Q: The target is a tail fiber assembly protein from Enterobacter, with this sequence: MVTFKKFSIYSPDYILFDAIYLQSEDGLDWYYHRTRFQDDSFKICFDDQGVIRMFGQDAQLLWPDGLSVVEVSVDEVPSGLDGAGNWQFIDGKIVPRTYTEHELKEIFNSKRSKLLLDTSSVIDPLNDAVELNIATQKEIDSLVQWKEYRVKLMRLNFGDSWPEEPAKL

The starting minibinder is: SIKEFEKVITEADEILKNHGGKLTKRHLHIIFSILNDYEKRLIILLINSKVSDDDKEELEKLLEKFEKYLEILYEAIKERD

Predicted starting complex, target first:
């Protein structure tokens, strides 16, 4: 499934038809790259707060200026989806904006707790290898990265950006 | 406006006549996407019943031209595969 970072207006080296052009934050042109979508998928355009502002099956009807774009399968689109600020794209899912702050905090806490447990399961055997003086240099470097990641998770608050997970050996 | 659509058709004709065989697949896709966007605007105007009969006839002629160029571009894109 195709995902694009937030689009903004830009000036290409050569402007055709006096058209206005959009590029994603990493420089991908909208006119060209919108051809990569599956025909039968839905395209969801959302702002910096994750609020869905436009969507549709036909990318040609979308103009994602100031918006990120994600492609989702049609069975992931809830009935009643609108672009009127009632819906958000959070953690890869389309959810109603009426989620209470309490419910969102509980979802965050559950995810953080799961990631902490999974991270400890990665750390434990690496730490054992270091304690037994049989760790490779790659295992030592990985252990440092995973410990740093675990500290970031422990200090993470609701509303913060999720830290990037280290590469697994 | 009708003049905006006429300008776009004129530019598309010039591009295809002067550079048609030399355009990359990327350039053809960008041209195709932009012309599709203009065609959809034109269709929306035709559906709006506030357009005069004379303007409606002119817009319909323009729509035929857009569809012709879109077909040419579609075939040219296929040739680059």
């Amino acid at each position: 499934m195709v995902t694009f970072k937030k689009f903004s207006i830009y000036s290409p080296d050569y402007i055709l038809f006096d058209a206005i052009y959009l590029q994603s934050e990493d420089g991908l042109d909208w006119y060209y790259h919108r051809t990569r979508f599956q025909d039968d998928s839905f395209k969801i355009c959302f702002d910096d707060q994750g609020v869905i502002r436009m969507f549709g099956q036909d990318a040609q009807l979308l103009w994602p200026d100031g918006l990120s774009v994600v492609e989702v399968s049609v069975d992931e689109v809830p009935s009643g989806l609108d672009g009127a600020g009632n819906w958000q794209f959070i953690d890869g899912k389309i959810v109603p904006r009426t989620y209470t702050e309490h419910e969102l905090k509980e979802i965050f806490n559950s995810k953080r707790s799961k990631l902490l447990l999974d991270t400890s399961s990665v750390i434990d055997p690496l730490n054992d290898a270091v304690e037994l003086n049989i760790a490779t240099q790659k295992e030592i470097d990985s252990l440092v990265q995973w410990k740093e990641y675990r500290v970031k998770l422990m200090r993470l608050n609701f509303g913060d950006s999720w830290p990037e997970e280290p590469a697994k050996l | 406006s009708i003049k905006e659509f006429e300008k776009v058709i004129t530019e598309a004709d010039e591009i295809l006549k002067n550079h048609g065989g030399k355009l990359t697949k990327r350039h053809l896709h960008i041209i195709f996407s932009i012309l599709n966007d203009y065609e959809k605007r034109l269709i929306i105007l035709l559906i709006n019943s506030k357009v005069s009969d004379d303007d409606k006839e002119e817009l319909e002629k323009l729509l035929e031209k857009f569809e012709k160029y879109l077909e040419i571009l579609y075939e040219a894109i296929k040739e680059r595969d």

A: Every structure and outcome here is computed, with designs compared by their predicted interfaces and no affinity measured.

Q: How does the binder mutant I15A+I34N+K40E fare?

A: It underperforms the starting design in silico by a wide margin, with no reliable binding pose. Originally, Ile15 in helix 1 and Ile34 in helix 2 lie against the target's Phe17, and Ile34 also touches its Ala19 and Tyr31. The binder's Lys40 forms a salt bridge with the target's Asp58. Lost hydrophobic surface and a reversed charge could both hurt, but their effects cannot be separated.

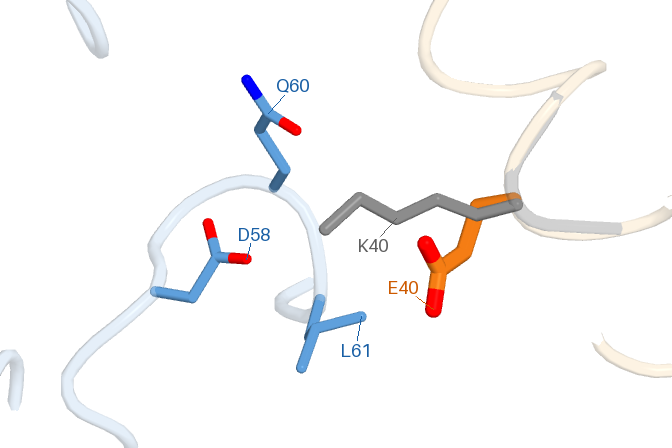
K40E laid onto the earlier pose near Asp58, Gln60 and Leu61, with the old side chain gray, the new one orange and target residues blue. In every panel, a dashed line is a polar contact in that particular model; the text counts only contacts that most of the models share.

Q: What about K40R alone?

A: This also underperforms heavily, and its placement is uncertain. Besides pairing with the target's Asp58, the lysine rests against Gln60 and Leu61. Arginine keeps the charge, so its broader tip may fit poorly there.

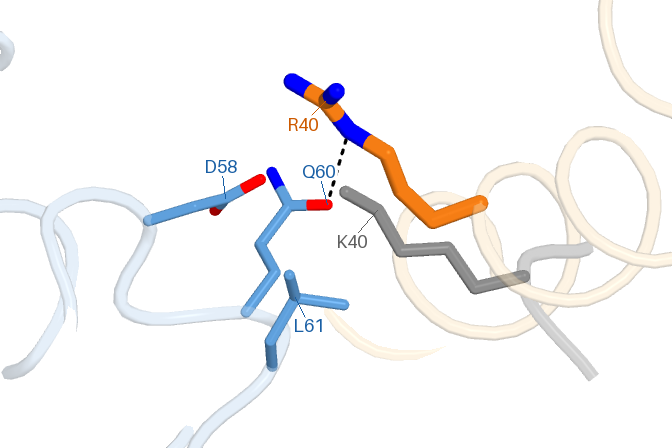
K40R with the target's Asp58, Gln60 and Leu61.

Q: And H29S+L35F+K40E?

A: It underperforms badly, without a dependable pose. These helix 2 substitutions shorten a side chain touching the target's Tyr32 and Thr35, enlarge one touching Phe17, and again put an acid beside Asp58. Any of them could be responsible.

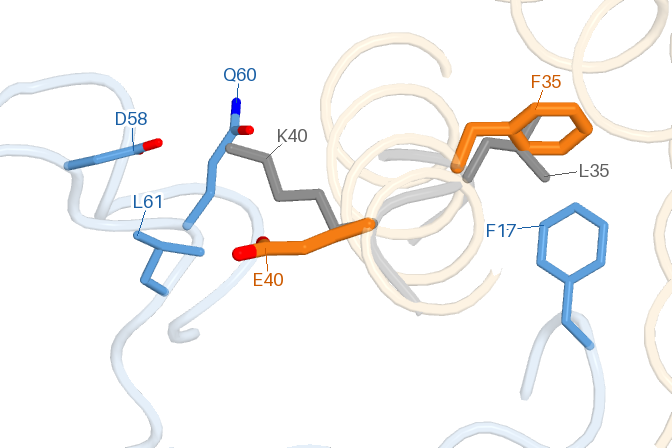
K40E and L35F laid onto the earlier pose near the target's Phe17, Asp58, Gln60 and Leu61.

Q: What does L35A do?

A: The mutant greatly underperforms and cannot be placed with confidence. The binder's Leu35 meets the target's Phe17, and alanine is probably too short to cover that ring or support the surrounding helices.

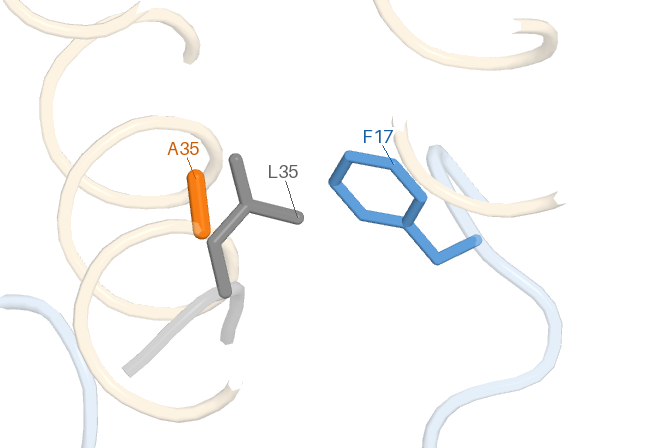
L35A with the target's Phe17.

Q: What does I31A do?

A: It outperforms the start by a wide margin in silico and becomes the working design. Ile31 in helix 2 touches the target's Leu16 and Phe17, while alanine touches only Phe17. The binder's Ile30 now reaches Leu16 and Tyr21, and its Leu23 reaches Tyr14, although packing against the target's Thr35 and Gln60 thins. Removing bulk seems to let neighboring side chains settle onto the target.

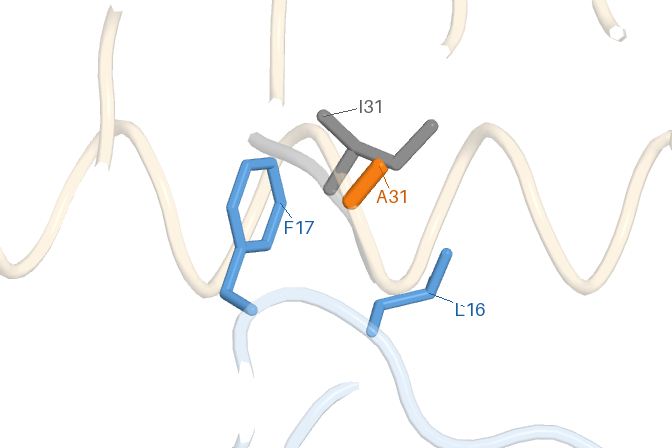
I31A with the target's Leu16 and Phe17.

Q: How does H19M compare?

A: It roughly ties, so the working design keeps histidine. This helix 1 residue only grazes the target's Tyr14, and methionine finds no lasting contact, so little seems at stake.

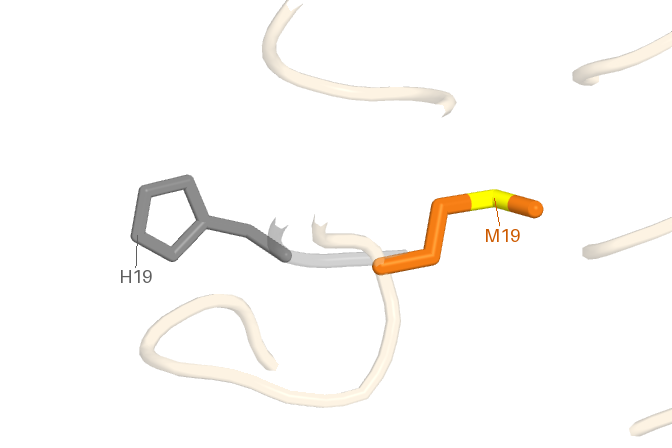
H19M with the old binder laid onto the new pose and no target residue near enough to draw.

Q: What happens with E11I+S33G+L35V?

A: It underperforms severely, leaving no trustworthy pose. The binder's Glu11 and Ser33 had hydrogen-bonded to the target's backbone at Phe17 and Tyr31, which neither new side chain can do. Glycine may also loosen helix 2, and valine shortens the side chain facing Phe17 from position 35. No single cause is isolated.

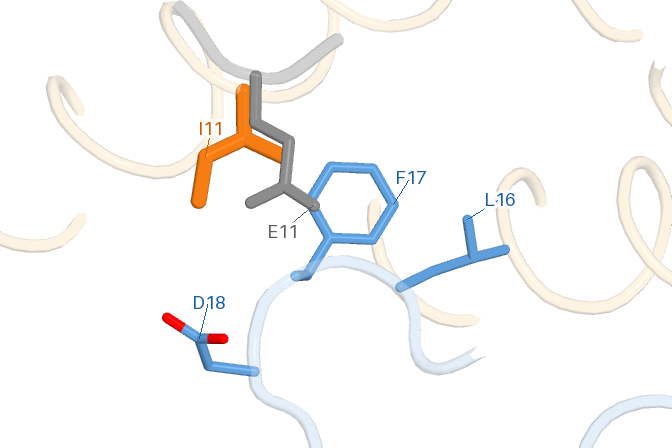
E11I with the target's Leu16, Phe17 and Asp18.

Q: And E11S+S33Q+Y74A?

A: This mutant outperforms the working design and replaces it. The binder's Gln33 gives up serine's hydrogen bond to the target's Tyr31 but still lies against that residue, reaches Thr35 and adds a hydrogen bond to Arg34. Ser11 still touches the target's Phe17, losing a backbone hydrogen bond but removing a negative charge near Asp18. The binder's Lys7 loses its salt bridge to Asp18, and position 74 in helix 3 has no steady contact either way. Glutamine's reach is a plausible benefit, though it is never tested alone.

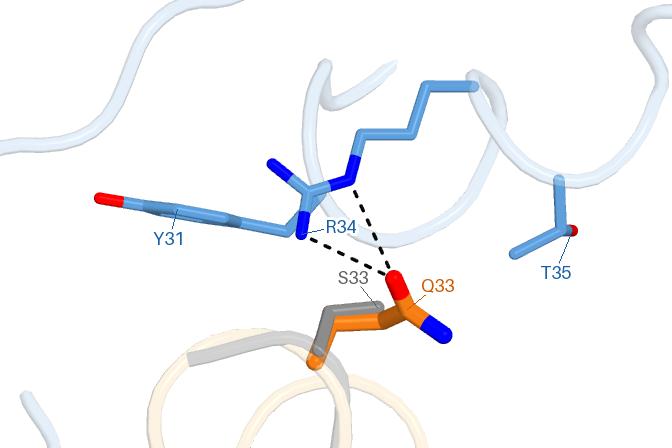
S33Q with the target's Tyr31, Arg34 and Thr35.

Q: What comes of N36S+Y38F?

A: The pair outperforms in silico, and both helix 2 substitutions join the working design. Ser36 hydrogen-bonds to the target's Gln60, where Asn36 made a backbone hydrogen bond. Position 38 stays off the interface. The binder's Ile34 gains contact with the target's Tyr21, and Lys40 with Leu61, suggesting a snugger fit that either substitution might cause.

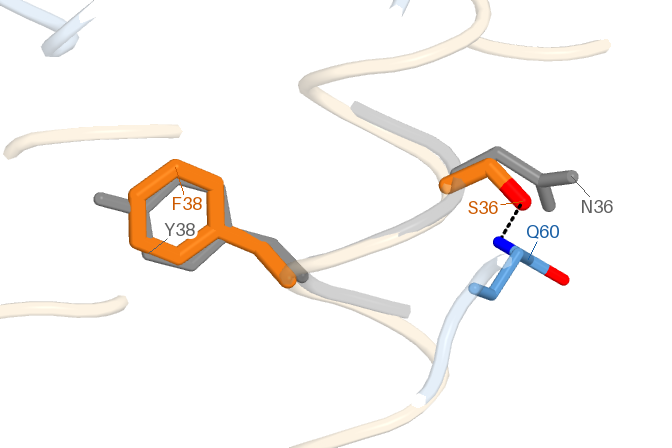
N36S and Y38F with the target's Gln60.

Q: How about S11M+H29T+D37Y?

A: It underperforms and is set aside. The binder's Met11 and Thr29 keep contact with the target's Phe17 and Tyr32, respectively. Tyr37, however, loses aspartate's salt bridge to the target's Arg34 and hydrogen bond to Gln60, which it now only brushes. The binder's Ile34 also slips from Ala19 and Tyr21. Losing the acid is a likely contributor, though not an isolated one.

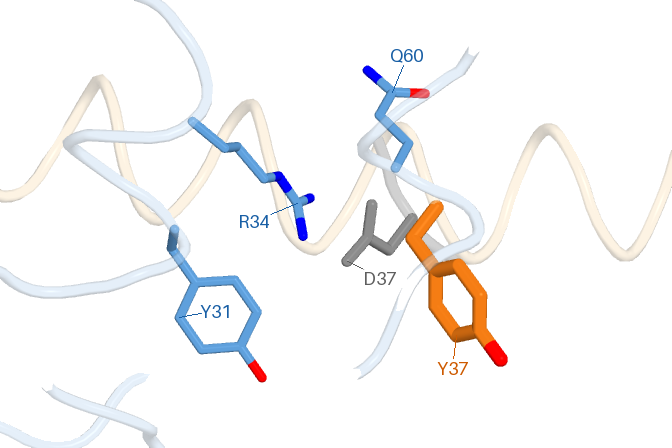
D37Y with the target's Tyr31, Arg34 and Gln60.

Q: What does H29I change?

A: The outcome is about level, and it is not kept. Isoleucine rests on the target's Tyr32 as histidine does, so this contact apparently needs no ring. The binder's His27 loses its hydrogen bond to the target's Asp13 at no evident cost.

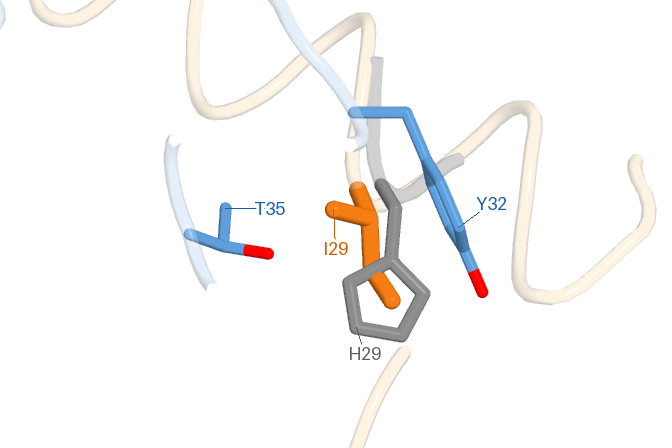
H29I with the target's Tyr32 and Thr35.

Q: And the reversion S11E?

A: It performs much like the working design, so serine stays. Glutamate restores the hydrogen bond to the backbone of the target's Phe17 without a net benefit. This suggests that E11S was not the main source of the earlier gain.

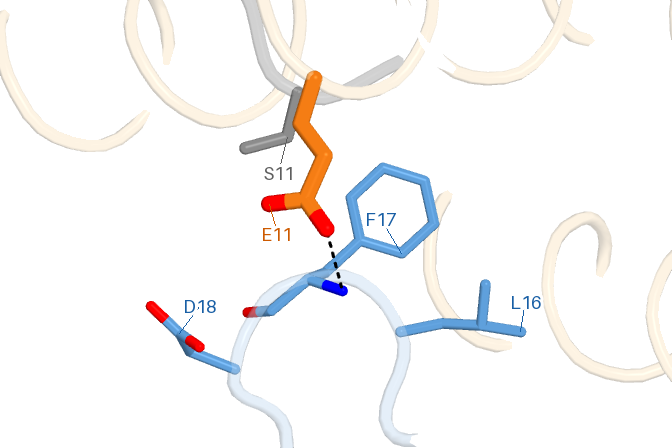
S11E with the target's Leu16, Phe17 and Asp18.

Q: How does L23E+I34V+D37A fare?

A: It underperforms by a large margin, with no convincing pose. The binder's loop residue Leu23, which lay against the target's Tyr14, becomes charged. Ile34, which spanned the target's Phe17, Ala19, Tyr21 and Tyr31, gets smaller, and alanine at 37 cannot pair with Arg34. All three may contribute.

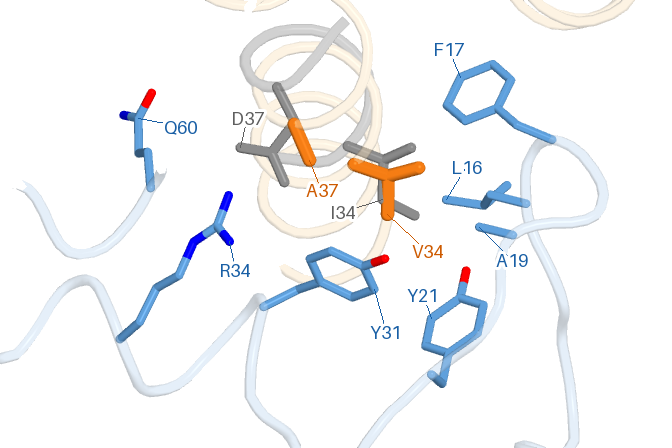
I34V and D37A with the target's Leu16, Phe17, Ala19, Tyr21, Tyr31, Arg34 and Gln60.

Q: What about A12S+H27Q+I34V?

A: This mutant strongly underperforms in silico. The binder's Val34 keeps the target's Phe17 and Tyr31 but misses Ala19 and Tyr21. Ser12 only skims Phe17, which alanine sat against, and Gln27 loses histidine's hydrogen bond to Asp13 and most of its contact with Tyr14. Thinner coverage of this hydrophobic patch probably explains the drop, though the blame cannot be divided.

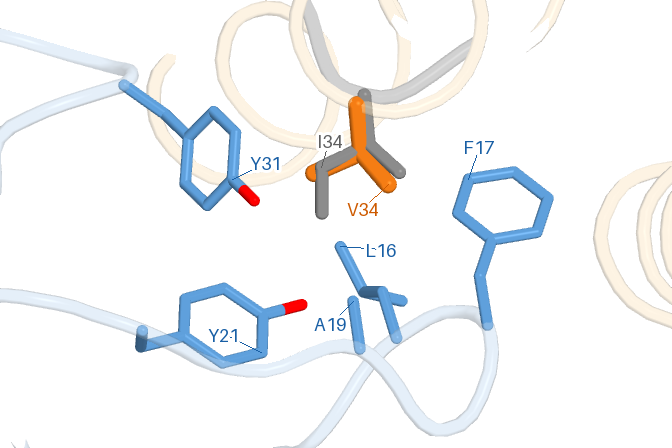
I34V with the target's Leu16, Phe17, Ala19, Tyr21 and Tyr31.

Q: What does V8T do?

A: It comes out about even and is not adopted. Threonine resembles valine in shape and keeps this helix 1 contact with the target's Phe17. The hydrogen bond from the binder's His27 to Asp13 again disappears without an evident penalty.

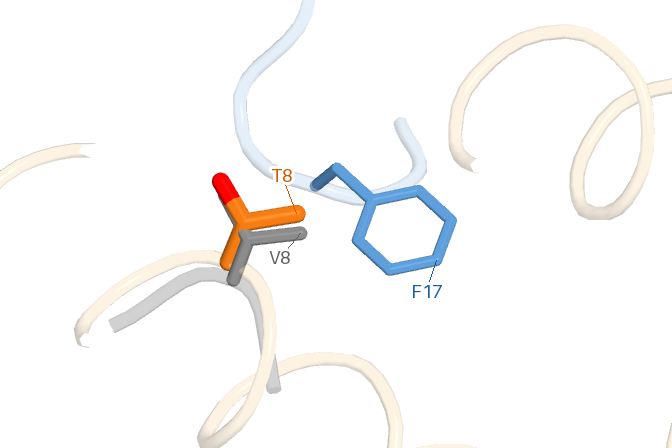
V8T with the target's Phe17.

Q: Which design is best overall?

A: The working design, carrying E11S+I31A+S33Q+N36S+Y38F+Y74A, far outperforms the start in silico and has a confidently predicted interface. Its sequence is: SIKEFEKVITSADEILKNHGGKLTKRHLHIAFQILSDFEKRLIILLINSKVSDDDKEELEKLLEKFEKYLEILAEAIKERD

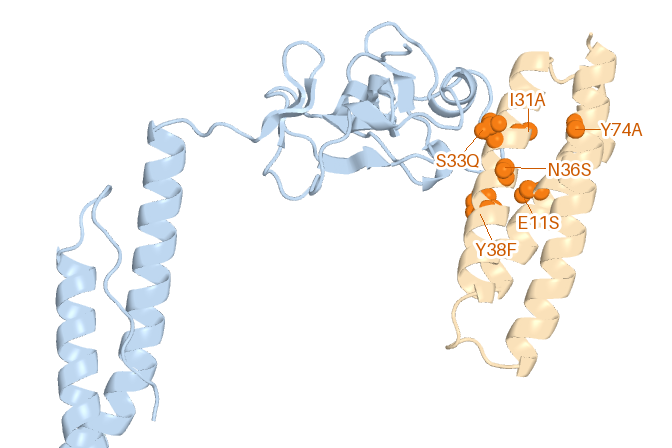
The final complex, with the target pale blue, the binder pale orange and the side chains that differ from the start as orange spheres.

Q: What does this target want from a binder?

A: The predictions favor a close, mostly hydrophobic fit around the target's Phe17, supplied by the binder's Val8, Ala12, Ile15, Ile34 and Leu35. The binder's Ile30 and Ile34 extend it to Tyr21 and Tyr31, and Leu23 and His27 cover Tyr14. Size seems to matter in both directions, with small alanine favored at binder position 31 and leucine at 35.

Beside this patch, the favored designs meet the target's Arg34 with Gln33 and Asp37, its Gln60 with Ser36 and Asp37, and its Asp58 with Lys40. Binder positions 8, 11, 19 and 29 tolerate the single substitutions tried.

The predictions argue most directly against isoleucine at 31, alanine at 35 and arginine at 40. Shrinking Ile34, removing the acid at 37 and reversing the charge at 40 also look unfavorable, although those changes appear only in combinations.